Minibinder substitutions against an alphaproteobacterial thioredoxin

The binder covers a patch of this Alphaproteobacteria thioredoxin made of an exposed tryptophan, neighbouring loops with acidic and hydrophobic residues, and the edges of nearby helices. Every structure and outcome here is a computational prediction, and none comes from an assay.

Target sequence: MSIWKKPKKNYTNIRVNMAVLNISDHDFEEKVLKDKNIVLCDFWAEWCGPCKQISPILEELSEELQENKIMIAKVNIDDNPETPSKFGIMSIPTLLLFKEGKLVSTQVGLQQKKDLKSWIETYI

Starting binder, 83 residues: DFAALKKVLSPEELEKFERVRERLTKRFPEAAELFERFDRIPISNPEGLAAVKRVIQRSKERGEEEKLEERLRVFLRIFVNTQ

Folding the sequences together gives this model.
């Protein structure tokens, strides 16, 4: 059996990670609820300063946890009002963690990278 | 802050905002509190004001007036609670 090498970290020109997707109200069910792996949903908006601080942290985590097949689903609440309404999102940033299509945990507000990583690793 | 909105909205946009506010508060009594809290927030974030304006403008771009009410309600809830 061949051992496949881990993808390299710290890509110089990564603008869209394969594991980071912009998700809309129309594809949320297919891309998040039907995913067999772990999906972290990041609810954000352009006017949300702390949301912008979390975004690069999530991209780093998606690379570090790539072998765990974790997807980051970014949901812009200005463009996609139905999903935040369905899940009762009251403020942003809010992170919802789905495992095998089921919501298993929620984090509200700005979090440090180490805390987010530990949180996600609890569900691997 | 309603006063800040008056400075950045056209008369037409302001009229639409007030019309939607009236309809939402009739259909959803809890919306009145949301609009009152919005009125009291000192808006120092120009991106927030621009976001309100974009929500109001989108009904013309998409031709879906029913969705404006839901979008504004969801936006205001999250915006007010995020402040």

At the start, binder helix 4 meets the target's Trp47, Lys52, Asp78 and Asp79. Binder helix 5 runs from the target's Pro81 and Ser85 to Trp47 and the loop spanning Ile89 to Ile92. Substitutions are always in the binder. Each candidate is made from, and compared with, the best design so far, called the template.

Candidate 1. Under Arg77His and Ile78Lys, predicted affinity for the target drops sharply. In the template, binder Arg77 hydrogen-bonds to the backbone of target Ile89 and rests against Met90, while binder Ile78 nestles among the target's Trp47, Ile77, Ile89, Ser91 and Ile92. The candidate cannot be placed reliably, so its contacts are unknown. A lysine charge in such hydrophobic surroundings is a plausible cause, though the shorter histidine may contribute.

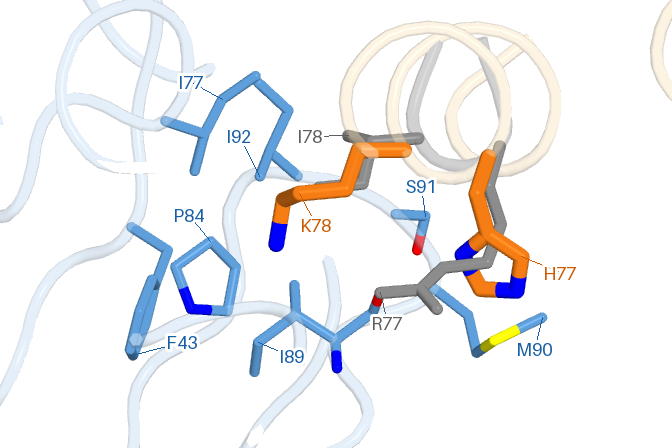
Ile78Lys and Arg77His laid onto the template's pose, with old side chains gray, new ones orange and target residues, including Ile77, Ile89, Met90 and Ile92, blue. The close-ups each come from a single predicted structure, whose polar contacts are dashed; the text counts only contacts that most of the models share.

Candidate 2. Swap in Gly48Met and Phe79Val and the binder is predicted to bind about as well as the template, which stays. Met48 lies against target Trp47, which the glycine only grazed, and Val79 keeps the phenylalanine's contact with that ring. Binder Arg54 gains a salt bridge to target Asp78, while binder Glu47 approaches the like-charged target Glu46. Gains and losses may cancel.

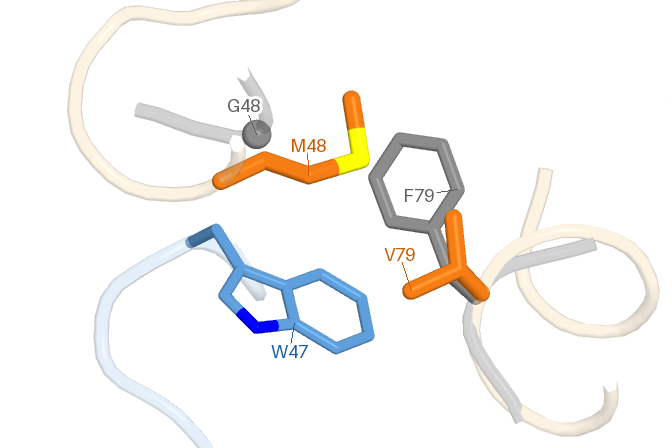
Phe79Val and Gly48Met beside target Trp47.

Candidate 3. Note: Phe75Ile with Asn81Met is expected to weaken the complex. Binder Phe75 touches target Trp47 and Asp78, whereas isoleucine touches Ile77 and Asp78, leaving the tryptophan. Met81 gives up the asparagine's hydrogen bond to the target Met90 backbone and makes only faint contact. The binder's Glu47 salt bridge and Arg77 hydrogen bond also go, so the cost may be spread across the interface.

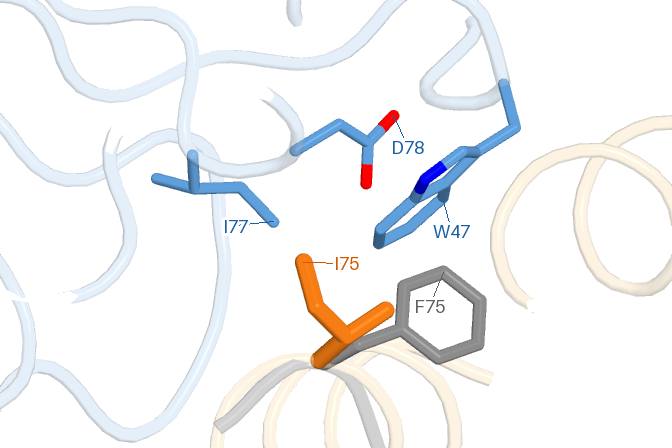
Phe75Ile with target Trp47, Ile77 and Asp78.

Candidate 4. Under Ile78Met and Asn81Phe, modelled affinity falls steeply. No dependable binding position emerges. Methionine is hydrophobic but unbranched and flexible, so it may fit poorly where isoleucine touches five target residues. Phenylalanine adds bulk and cannot make the asparagine's side-chain hydrogen bond to target Met90. Either could be responsible.

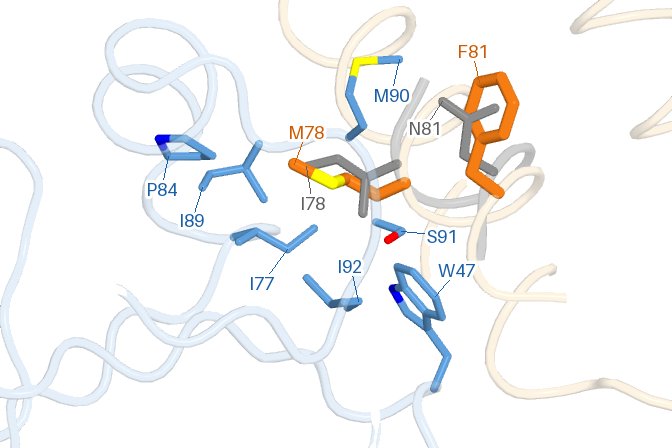
Ile78Met and Asn81Phe with target Trp47, Ile77, Met90 and Ile92.

Candidate 5. Swap in Gly48Ala and Val55Met and the design ends up a much stronger predicted binder, becoming the template. The alanine methyl sits against target Trp47, and Met55 reaches target Asp78, where valine had no lasting contact. Binder Glu70 now also touches target Pro81. Added packing seems to outweigh the loss of the hydrogen bonds from binder Arg58 and Asn81 to the target backbone. Both new residues also favor helix formation, but their shares cannot be separated.

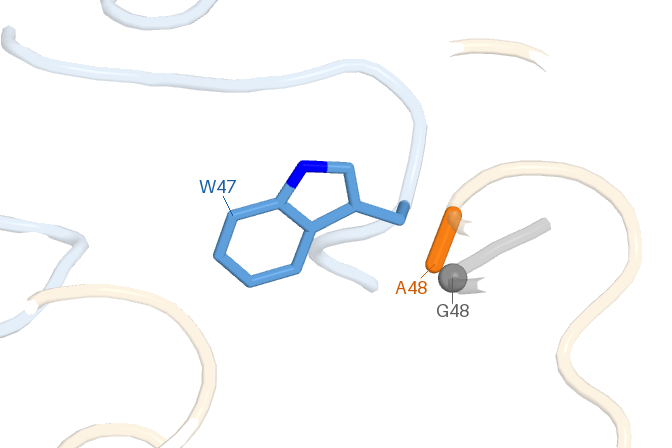
Gly48Ala beside target Trp47.

Candidate 6. Note: Glu47Ala with Phe75Asn is expected to weaken the complex greatly. Ala47 still touches target Glu46 and Trp47 and removes a like-charge pairing, but it forfeits the salt bridge to target Lys52. Asn75 trades contact with Trp47 for hydrogen bonds to the target's Ile77 backbone and Asp78, and binder Met55 loses Asp78. The new polar bonds apparently do not repay these losses.

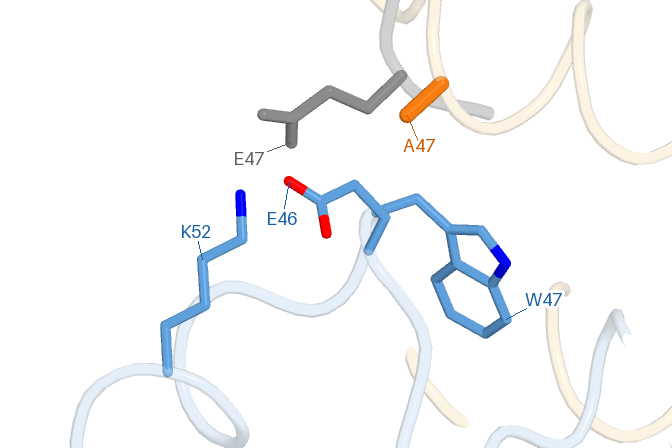
Glu47Ala with target Glu46, Trp47 and Lys52.

Candidate 7. Under Ala51Val and Ile78Glu, computed affinity goes down by a wide margin. The binder's placement is too uncertain to read contacts from. Glutamate would bring a carboxylate into the largely nonpolar site of binder Ile78, probably at a high cost in lost hydration. Binder Ala51 only brushes target Trp47 and Asp78, and the β-branched valine may suit its helix less well.

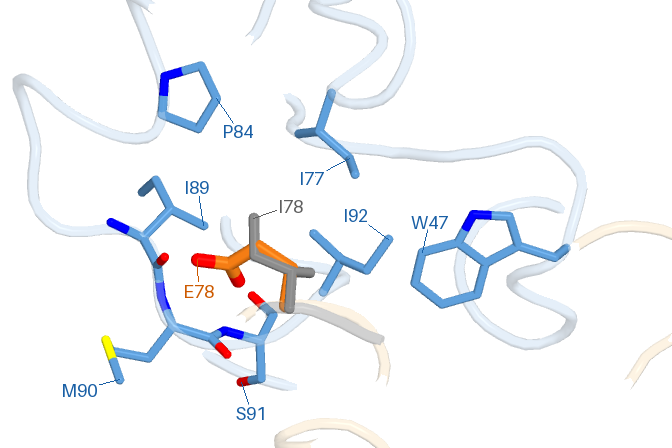
Ile78Glu laid onto the template's pose, among target Trp47, Ile77, Ile89 and Ile92.

Candidate 8. Swap in Ala51Pro and Phe79Leu and the result is a weaker predicted binder. Leu79 keeps the contact with target Trp47, and Pro51 settles against target Asp78. However, binder Glu47 loses its contacts with the target's Glu46, Trp47 and Lys52. Proline lacks a backbone NH and may distort helix 4 one turn from that glutamate. A new salt bridge from binder Arg71 to target Glu82 does not compensate.

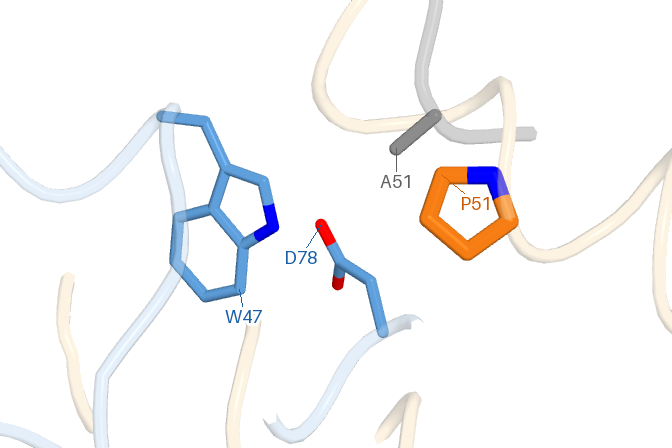
Ala51Pro with target Trp47 and Asp78.

Candidate 9. Note: Arg58Val with Phe75Leu is expected to make the complex far weaker. Valine, short and uncharged, loses the arginine's salt bridge to target Asp79 and finds no steady partner. Leu75 still touches target Trp47, though perhaps less effectively than an aromatic ring. The missing salt bridge is the clearest change, but it does not establish which substitution costs more.

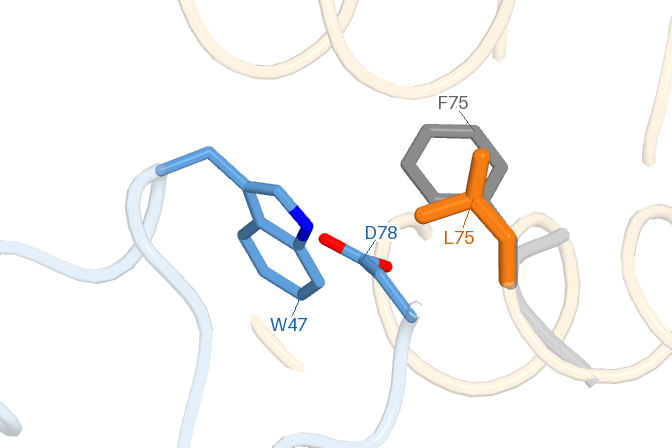
Phe75Leu with target Trp47 and Asp78.

Candidate 10. Under Arg71Leu and Ile78Tyr, predicted affinity declines heavily, and the binder shifts on the target. Leu71 meets target Ile77 in place of Pro81. Tyr78 leaves the isoleucine's site to lie against target Trp47, Cys48 and Pro50, hydrogen-bonding to the backbone of Trp47 and Gly49. Binder Ala48 and Met55 lose their contacts with Trp47 and Asp78. Tyrosine may be too large for the original site.

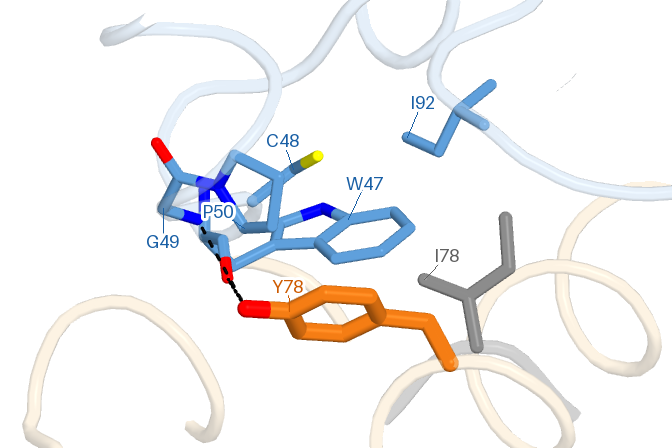
Ile78Tyr with the old binder laid onto the new pose, near target Trp47, Cys48, Gly49 and Pro50.

Candidate 11. Swap in Phe75Gln and Arg77Ile and the design is modelled as a much weaker binder. Gln75 leaves target Trp47 and only skims Asp78. Ile77 on the binder keeps contact with target Met90, but its side chain cannot hydrogen-bond to the Ile89 backbone. The binder moves, gaining a salt bridge from its Arg54 to target Asp78 but losing the one to Lys52. The two original residues probably help hold helix 5 in position.

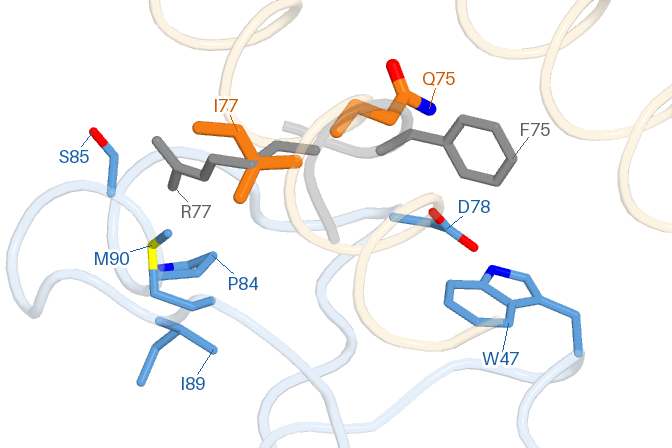
Arg77Ile and Phe75Gln with target Trp47, Asp78, Ile89 and Met90.

Candidate 12. Note: Glu47Tyr with Met55Asp is expected to loosen the complex. Tyr47 still lies against target Glu46 and Trp47 but cannot form a salt bridge with Lys52. Asp55 hardly reaches target Asp78 and brings negative charge toward an acidic loop, a likely mismatch. Binder Arg54 replaces Arg58 as the partner of target Asp79.

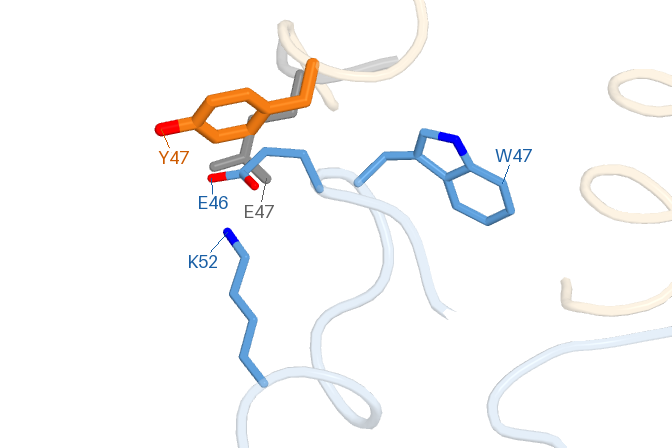
Glu47Tyr with target Glu46, Trp47 and Lys52.

Candidate 13. Under Val74Thr and Thr82Arg, computed affinity goes down. Binder Val74 touches target Pro81 and Pro84, and the more polar threonine keeps only Pro81. Arg82 stays against target Trp47 but loses both the packing and the backbone hydrogen bond that Thr82 makes with target Ile92. Binder Ile78 also slips off target Ile89. A compact hydroxyl side chain seems better suited to position 82.

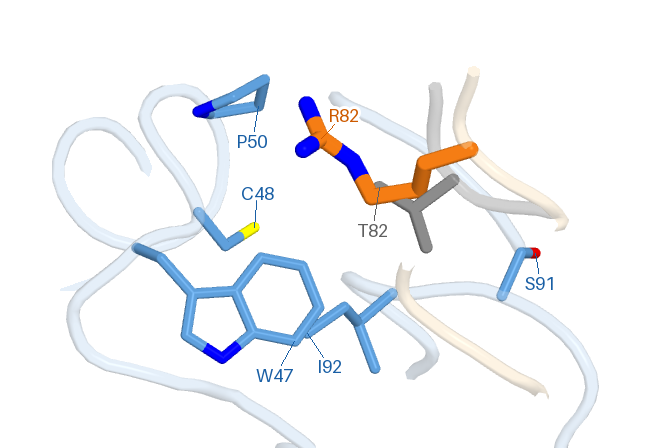
Thr82Arg with target Trp47, Ser91 and Ile92.

Candidate 14. Swap in Asn45Gly and Arg71Ile and the binder's predicted hold becomes far weaker. No trustworthy arrangement of the complex is found. In the template, binder Asn45 is a loop residue in marginal contact with target Trp47, and binder Arg71 leans on target Pro81. These modest contacts do not explain so large a drop, although glycine might loosen the loop before helix 4.

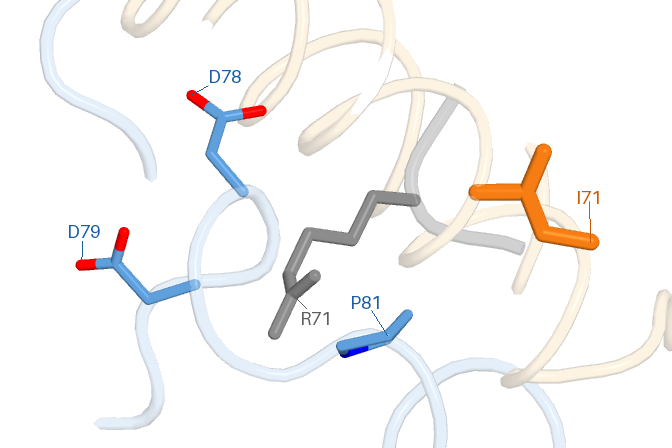
Arg71Ile laid onto the template's pose, near target Asp78, Asp79 and Pro81.

Candidate 15. Note: Val74Ala with Arg77Gln is expected to weaken the complex. Alanine no longer holds contact with target Pro81 or Pro84. Glutamine loses the hydrogen bond to the target Ile89 backbone and scarcely meets Met90. Both side chains are shorter and seem to lack the necessary reach. Binder Asn81 regains its bond to Met90, but the salt bridge to target Lys52 disappears.

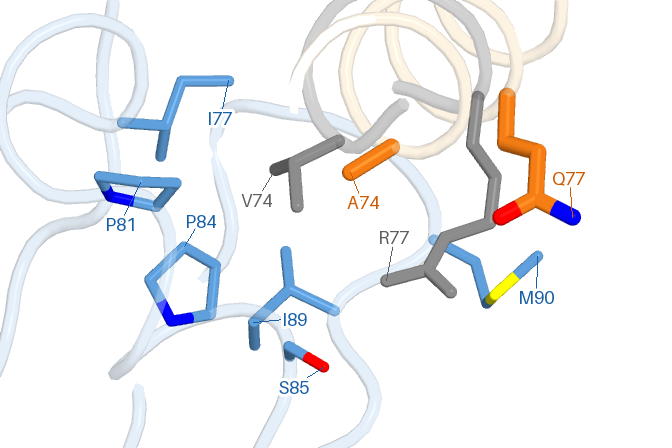
Arg77Gln and Val74Ala with target Pro81, Pro84, Ile89 and Met90.

Candidate 16. Under Leu14Phe and Lys16Glu, predicted affinity goes up, and this candidate becomes the template. Both positions lie in binder helix 2 and make no sustained contact with the target before or after. The contacts therefore offer no explanation. An effect on the binder's own packing or charge is possible.

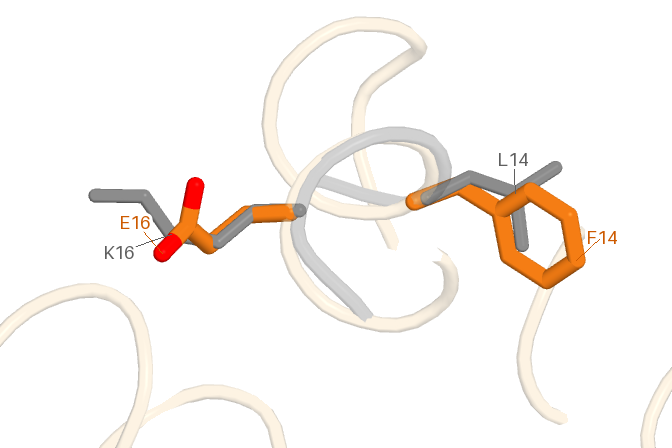
Leu14Phe and Lys16Glu, with no target residue close enough to be drawn.

Candidate 16 is the best design overall, carrying Leu14Phe, Lys16Glu, Gly48Ala and Val55Met. Its interface is modelled with confidence, and it is predicted to bind far better than the starting design.

Final binder: DFAALKKVLSPEEFEEFERVRERLTKRFPEAAELFERFDRIPISNPEALAAVKRMIQRSKERGEEEKLEERLRVFLRIFVNTQ

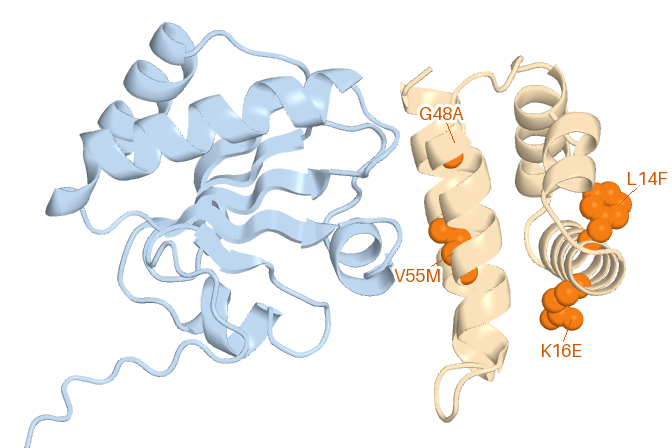
The whole final complex, with the target pale blue, the binder pale orange and side chains that differ from the start as orange spheres.

The predictions favor a binder that surrounds target Trp47 with mostly nonpolar side chains, here Ala48, Phe75, Ile78, Phe79 and Thr82. Isoleucine at binder position 78 also joins the target's Ile77, Ile89, Ser91 and Ile92, and every candidate replacing it fares far worse. Position 75 appears to prefer an aromatic ring, while 79 may accept something smaller. Binder Met55 supplies a long, uncharged contact with target Asp78, and binder Val74 and Arg71 cover target Pro81.

Around this core, the predictions favor an acid at binder position 47 for target Lys52 and arginine at 58 for target Asp79. They also favor hydrogen bonds from binder Arg77 and Thr82 to the backbones of target Ile89 and Ile92. They argue against charge or extra bulk at 78, polar residues at 75, an acid at 55, proline within helix 4, and shorter side chains at 74 and 77. Because substitutions always come in pairs, each single-position preference remains an inference.